# Shaping a nanobody against a bacterial SCP2 domain

The target is a bacterial SCP2 domain-containing protein.

Target sequence: MATFNDLKSGLETAFVPEGAEGVEATIQINIEDLTNFYVDINDGNLTVEEGEHADPGLTLTFDSQETMEKVFSGDQQAAMGAFMQGKVKFSGDMGLGQKLGSVFKAPE

Starting nanobody, numbered sequentially like the target: EVQLVESGGGLVQPGGSLTLSCAASGSIEKYRGVAWYRQAPGKKRELVAGILVFLPPGYMDSVKGRFTISRDNAKNSVYLQMNSLRAEDTAVYYCAAQRENYDGKWVPEPYWGQGTLVTVSS

Every structure and binding change here is a computational prediction, not a measurement.

Q: The starting binder has no reliable pose, so its contacts are unknown. How would binding shift if it took on A35I/L52Y, in CDR1 and CDR2?

A: It would likely weaken, and the start remains the working design. The variant has no settled pose either, leaving the cause unclear.

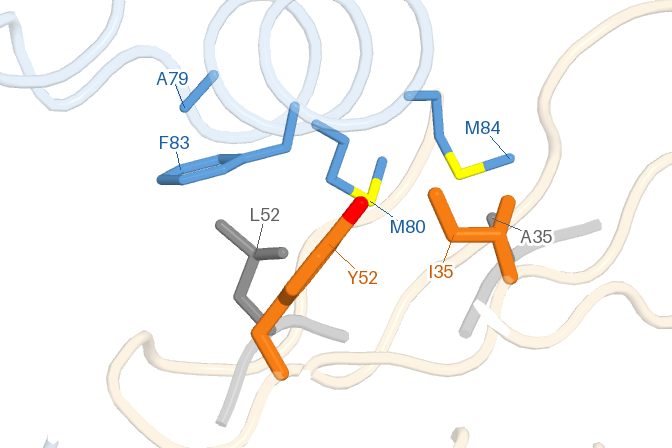
A35I/L52Y near target M80, F83 and M84, with old side chains gray, new ones orange and target residues blue. The close-ups each come from a single predicted structure, whose polar contacts are dashed; the text counts only contacts that most of the models share.

Q: True or false: L52I/P108E, in CDR2 and CDR3 of the same unplaced binder, strengthens binding.

A: True, predicted binding improves, and this becomes the working design. A pose emerges with I52 against the target's helical M80, F83 and M84, while E108 grazes target Q85, G86 and K89. Isoleucine plausibly suits that greasy patch, though neither substitution is tested alone.

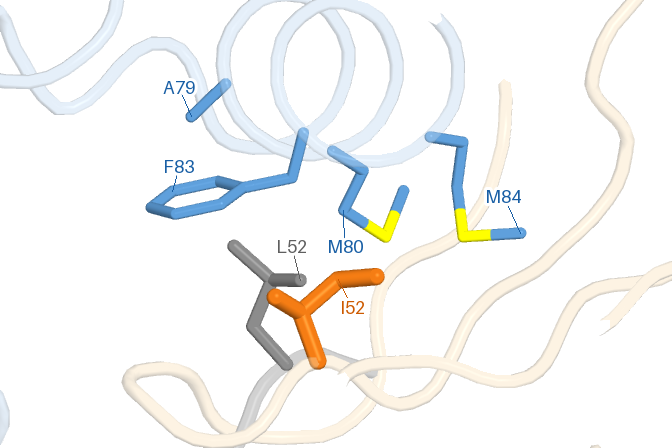
L52I beside target A79, M80, F83 and M84.

Q: Binder V53 in CDR2 rests on target F90 and M94. Binder Q98 in CDR3 lies against target M84 and hydrogen-bonds to its backbone. How does binding shift, if at all, with V53I/Q98I?

A: The prediction shifts downward, so the pair is dropped. The pose becomes uncertain. Isoleucine cannot make glutamine's hydrogen bond, which may matter at this stage.

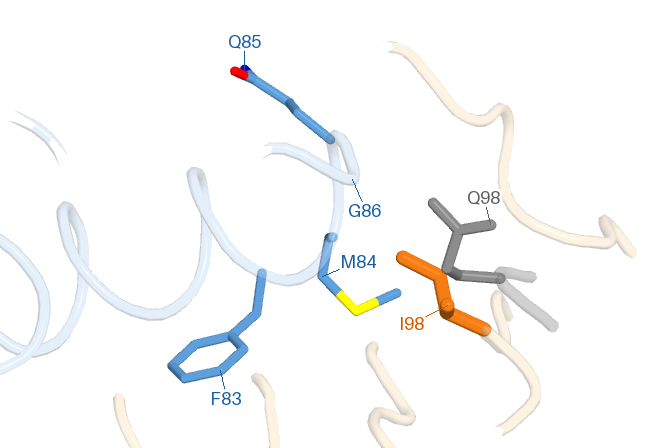
Q98I near target F83, M84, Q85 and G86.

Q: Does Q98L/E108V, replacing that same glutamine and the glutamate skimming target K89, undermine the working design?

A: Yes, modelled binding weakens and neither is kept. No clear pose remains, perhaps because this interface still relies on polar CDR3 contacts.

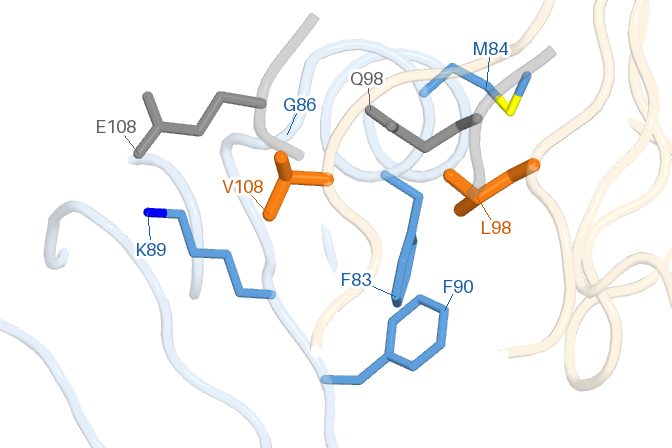
Q98L/E108V near target M84, G86 and K89.

Q: Binder R32 in CDR1 leans on target F90, W106 in CDR3 on target K89 and F90, and Q98 on target M84. How would binding shift with R32Y/Q98I/W106D?

A: It would probably weaken, so the working design stands. The binder cannot be placed reliably. Trading a broad ring for a small acid may cost packing, but the three effects cannot be separated.

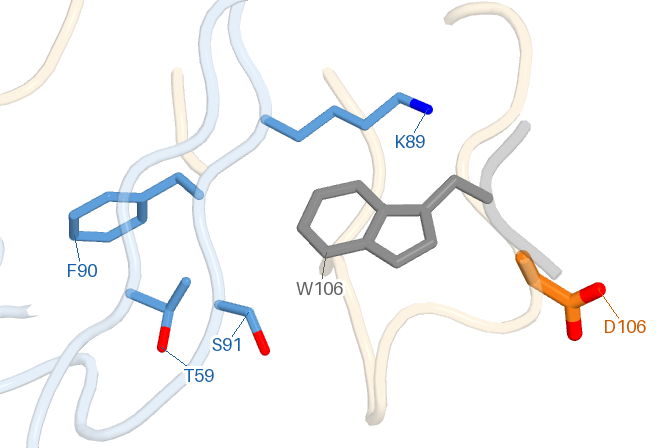
W106D beside target K89, F90 and S91.

Q: Binder P57 in CDR2 brushes target Q76, and E108 brushes target Q85, G86 and K89. True or false: P57S/E108S strengthens binding.

A: False; predicted binding is essentially unchanged, and the pair is not adopted. S57 still grazes target Q76, and S108 only target Q85, suggesting both positions are peripheral.

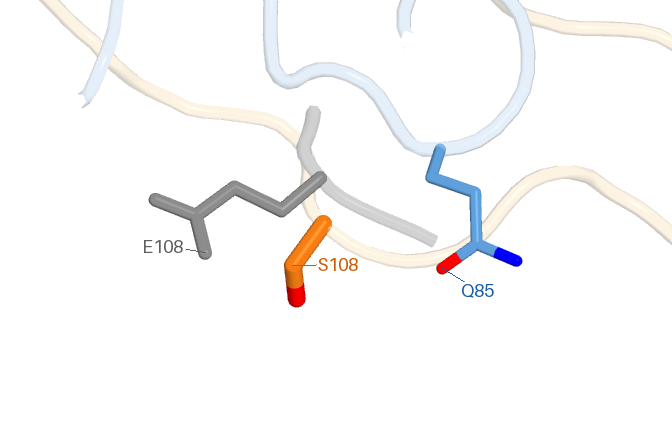
E108S near target Q85, with the old binder laid onto the new pose.

Q: Binder P57 lightly touches target Q76, as A96 in CDR3 does target M84. Which way, if any, does P57L/A96Y move binding?

A: Sharply downward in the model, and both are discarded. There is no dependable pose. Tyrosine may be too large for the space alanine occupies.

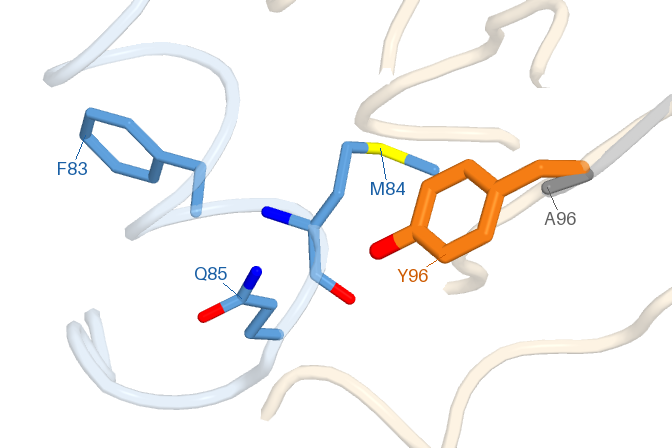
A96Y near target F83, M84 and Q85, laid onto the earlier pose.

Q: Does R32Y/W106N, changing two binder residues that lie against target F90, undermine what already works?

A: Yes, computed binding falls, and the pair is set aside. The pose is unresolved, possibly because two contacts with the target's strand change at once.

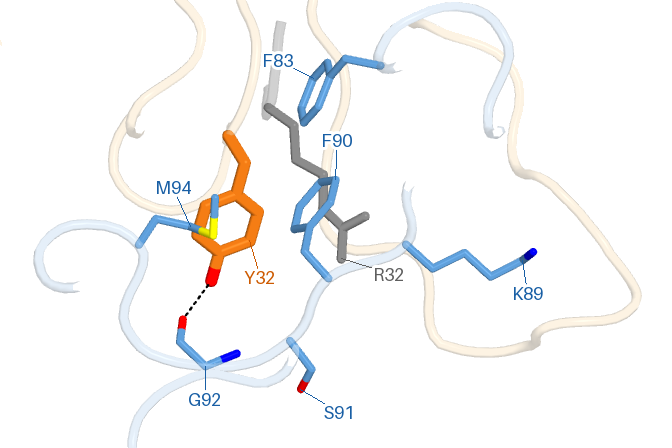
R32Y near target F83, F90 and M94.

Q: Binder R32 contacts target F90, G33 just reaches target M84, and V53 sits on target F90 and M94. How would binding shift with R32Y/G33V/V53I?

A: It would probably strengthen, and all three carry forward. Y32 meets target F83, F90 and M94, V33 covers target M80 and F83, and I53 adds target Q98. Binder A35 and I52 leave target M84 and gain target M80 and A79 respectively, while binder F54 trades target M94 for V71.

More nonpolar surface likely fills the space between the target's helices and strand. R32Y and V53I both appeared in losing combinations, so their companions seem to matter.

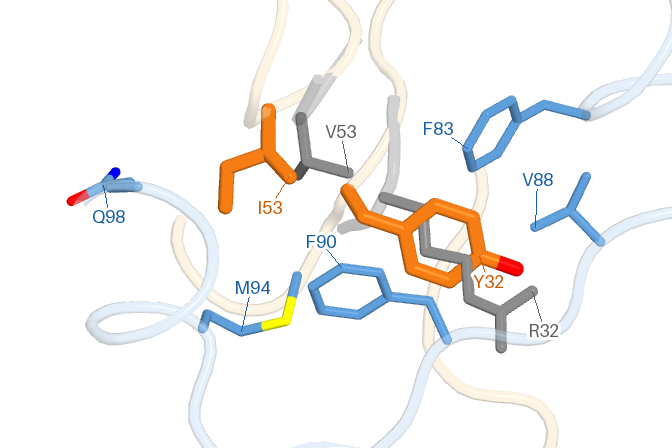
R32Y/V53I near target F83, F90, M94 and Q98, with the old binder laid onto the new pose.

Q: Binder P57 skims target Q76, while D103 in CDR3 has no lasting contact. True or false: P57I/D103S strengthens binding.

A: True, modelled binding improves, and both join the working design. Neither new residue touches the target consistently, so the contacts do not explain the gain.

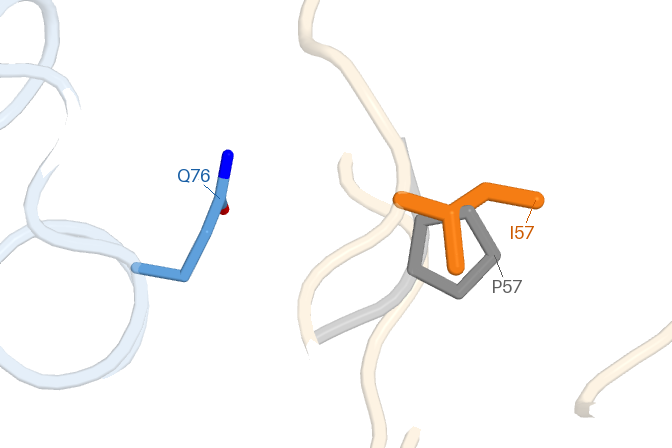
P57I near target Q76.

Q: In CDR2, binder F54 nestles among target L60, V71, F72, F83 and F90, and G58 grazes target Q76. How does binding respond to F54H/G58A?

A: It is predicted to drop steeply, and neither is kept. The binder loses its defined pose. Polar histidine probably fits that oily pocket poorly, although G58A could contribute.

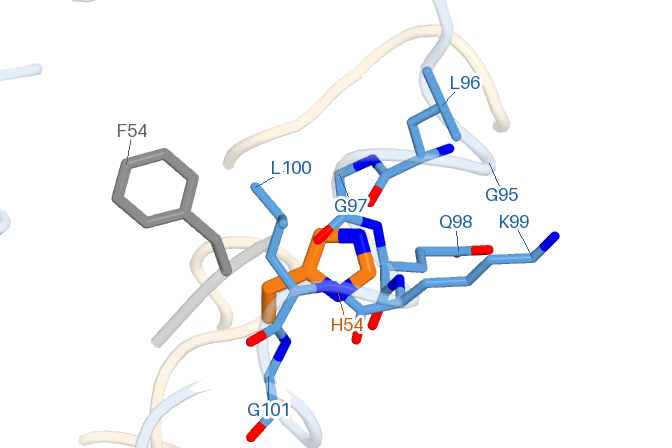
F54H near target G97, Q98 and L100, laid onto the earlier pose.

Q: Binder G58 brushes target Q76, and V107 in CDR3 brushes target Q85 and G86. Does G58S/V107Q undermine the working design?

A: No, it keeps pace in the prediction, but is not adopted. S58 settles against target Q76, Q107 makes a backbone-to-backbone hydrogen bond with target G86, and binder N101 bonds to the backbone of target V88 and F90. These bonds may only repay the cost of displacing water.

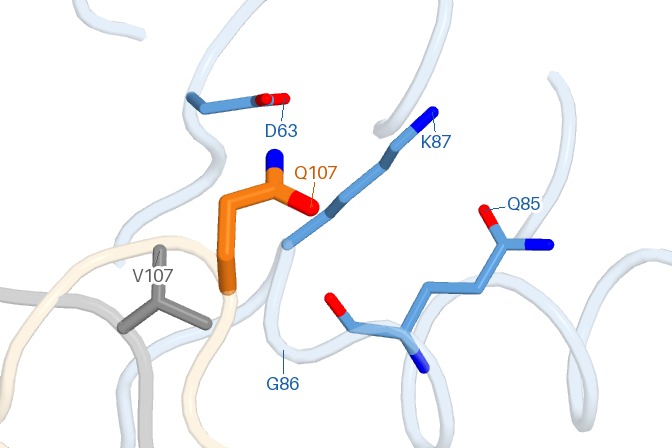
V107Q near target Q85, G86 and K87, with the old binder laid onto the new pose.

Q: Binder Y31 in CDR1 has no stable contact. In CDR3, W106 now only grazes target K89, and P110 rests on target M84. How would binding shift with Y31F/W106N/P110L?

A: It would likely strengthen, and this becomes the working design. F31 just reaches target M94, N106 sits clear, L110 stays on target M84, and binder E100 gains a hydrogen bond to target S91. The tryptophan may have become dispensable, while leucine may let CDR3 settle differently.

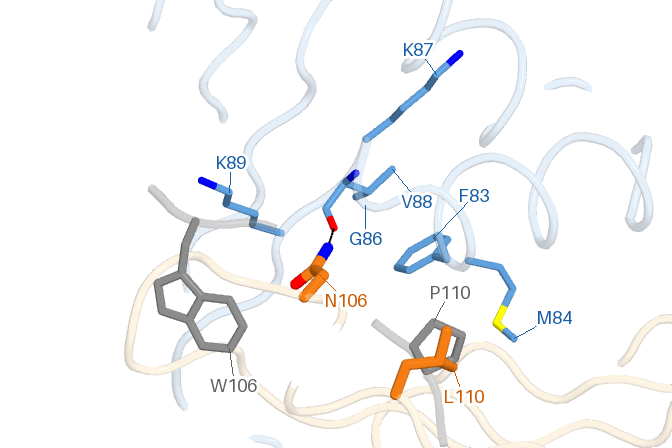
W106N/P110L near target M84 and K89, with the old binder laid onto the new pose.

Q: Binder G58 skims target Q76, E100 hydrogen-bonds to target S91, and K105 has no regular partner. True or false: G58V/E100A/K105P strengthens binding.

A: False; predicted binding gets weaker, and the set is dropped. V58 presses on target Q76 and P105 stays clear, while A100 only brushes target F90 and S91. The lost hydrogen bond is a plausible cause, as is backbone strain from valine or proline.

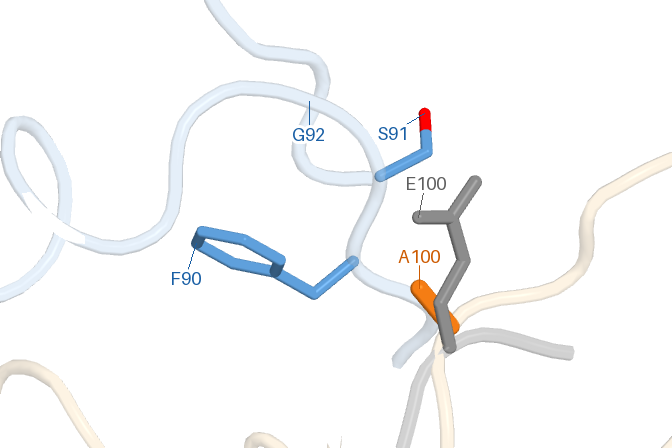
E100A beside target F90, S91 and G92.

Q: Binder Q98 now hydrogen-bonds to the backbone of target F83, G104 grazes target K89, and V107 has no persistent contact. How does binding shift, if at all, with Q98I/G104D/V107K?

A: It shifts upward in the model, and all three are kept. I98 lies against target F83 and M84, while D104 and K107 make no lasting contact. Q98I featured in two earlier losses; perhaps the remodelled interface now gains more from nonpolar packing, though the new charges could also matter.

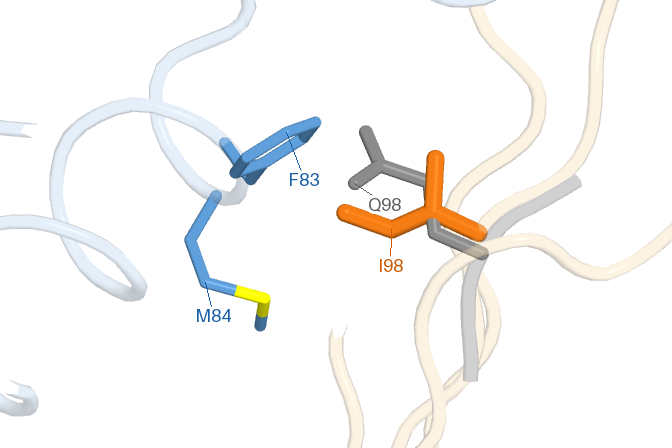
Q98I beside target F83 and M84.

Q: Binder Y32 contacts target F83, F90 and M94, and F54 fills its pocket, which now includes target L100. Does Y32F/F54M undermine that arrangement?

A: No, predicted binding keeps pace, and the working design stays. F32 meets target L58, F90, S91 and M94, while M54 contacts only target G97 and L100. Binder E100 loses its bond to target S91, but K30 and N101 bond to the target backbone at G92 and F90, and I53 reaches target G97. Gains and losses seem to cancel.

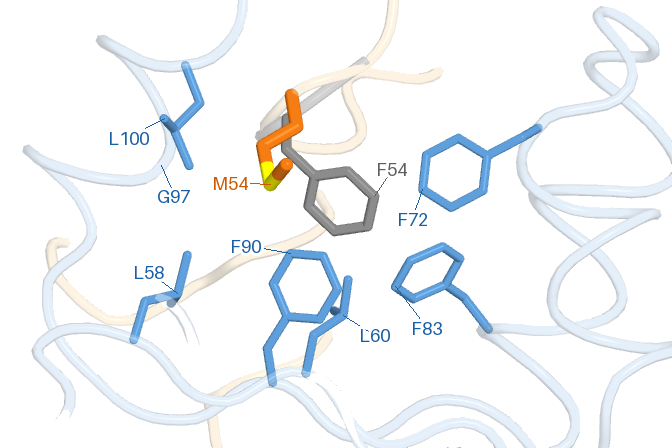
F54M among target L60, F72, F83, F90, G97 and L100.

Q: Binder Y32 sits on target F83, F90 and M94, and E108 skims target F83, G86 and V88. How would binding shift with Y32V/E108L?

A: It would likely weaken, so neither carries forward. V32 keeps target F90 and M94 but loses F83, which L108 merely brushes, and binder E100 loses its bond to target S91. Valine is probably too short to stand in for a ring.

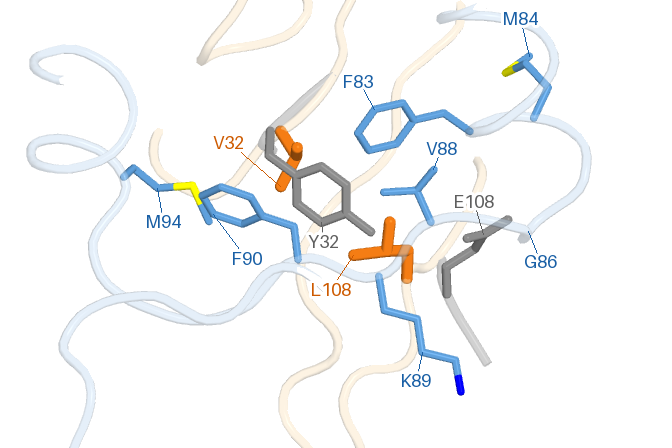
Y32V/E108L near target F83, F90 and M94.

Q: Binder E29 in CDR1 grazes target M94, I53 lies on target F90, M94 and Q98, and N106 now brushes target K89. True or false: E29S/I53V/N106D strengthens binding.

A: False; computed binding is about the same, and the set is not adopted. S29 and V53 keep the same partners and D106 sits clear, while hydrogen bonds from binder P56 to target Q76 and binder E100 to target S91 disappear. Valine apparently preserves enough packing, and neither bond seems essential.

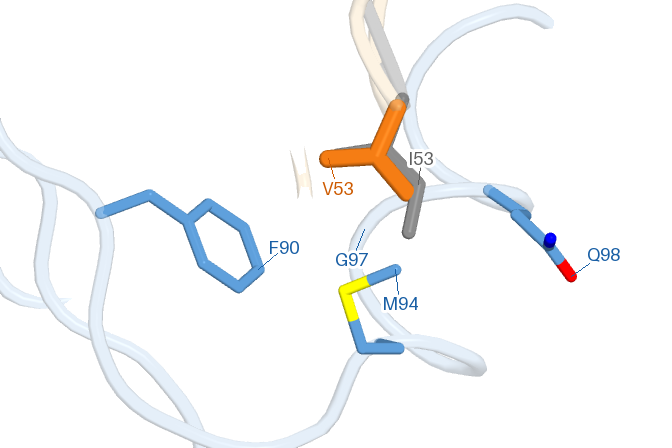
I53V beside target F90, M94 and Q98.

Q: Binder K30 lightly touches target M94, G50 in CDR2 just reaches target M80, and I53 rests on target F90, M94 and Q98. Which way, if any, does K30H/G50L/I53H move binding?

A: Far downward in the prediction, and all are discarded. H30 still grazes target M94, and L50 meets target Q76. H53 bonds to the backbone of target M94 and Q98 but leaves F90. Although binder L55 gains target V71, Y32 loses target F83, and A35 and I52 lose target M80. Bulk at position 50 may lever the binder off that helix.

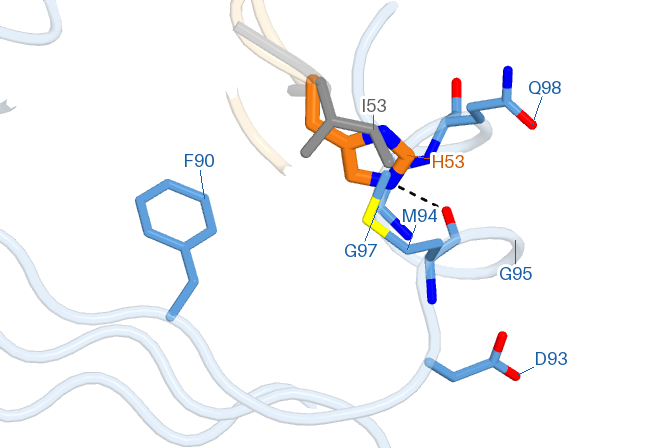
I53H near target F90, M94, G97 and Q98.

The best design overall is the working design formed in the Q98I/G104D/V107K round. It has a confidently modelled interface and is predicted to bind far better than the start.

Final sequence: EVQLVESGGGLVQPGGSLTLSCAASGSIEKFYVVAWYRQAPGKKRELVAGIIIFLPIGYMDSVKGRFTISRDNAKNSVYLQMNSLRAEDTAVYYCAAIRENYSDKNKEELYWGQGTLVTVSS

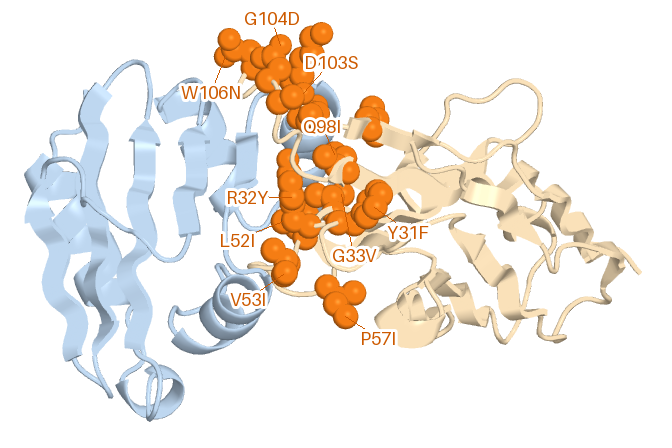
The final complex, with the target pale blue, the binder pale orange and side chains that differ from the start as orange spheres.

The predictions favor a broad hydrophobic face against this target. Binder F54 fills the pocket formed by target L60, V71, F72, F83, F90 and L100, with methionine tolerated alongside Y32F. An aromatic ring at binder position 32 and isoleucine or valine at 53 cover target F90 and M94. The target's helical M80, F83 and M84 patch takes the aliphatic binder residues V33, A35, I52, I98 and L110, supported by framework Y37, L47 and W112. Hydrogen bonds complete the fit, from binder E100 to target S91 and from the backbones of binder L47 and P56 to target Q77 and Q76.

The predictions disfavor combinations that put histidine at binder position 53 or 54, bulk at 50 or 96, or a short side chain at 32 or 100, and extra hydrogen bonds do not reliably help. Because the substitutions always come in groups, each preference is an inference that may depend on the surrounding residues.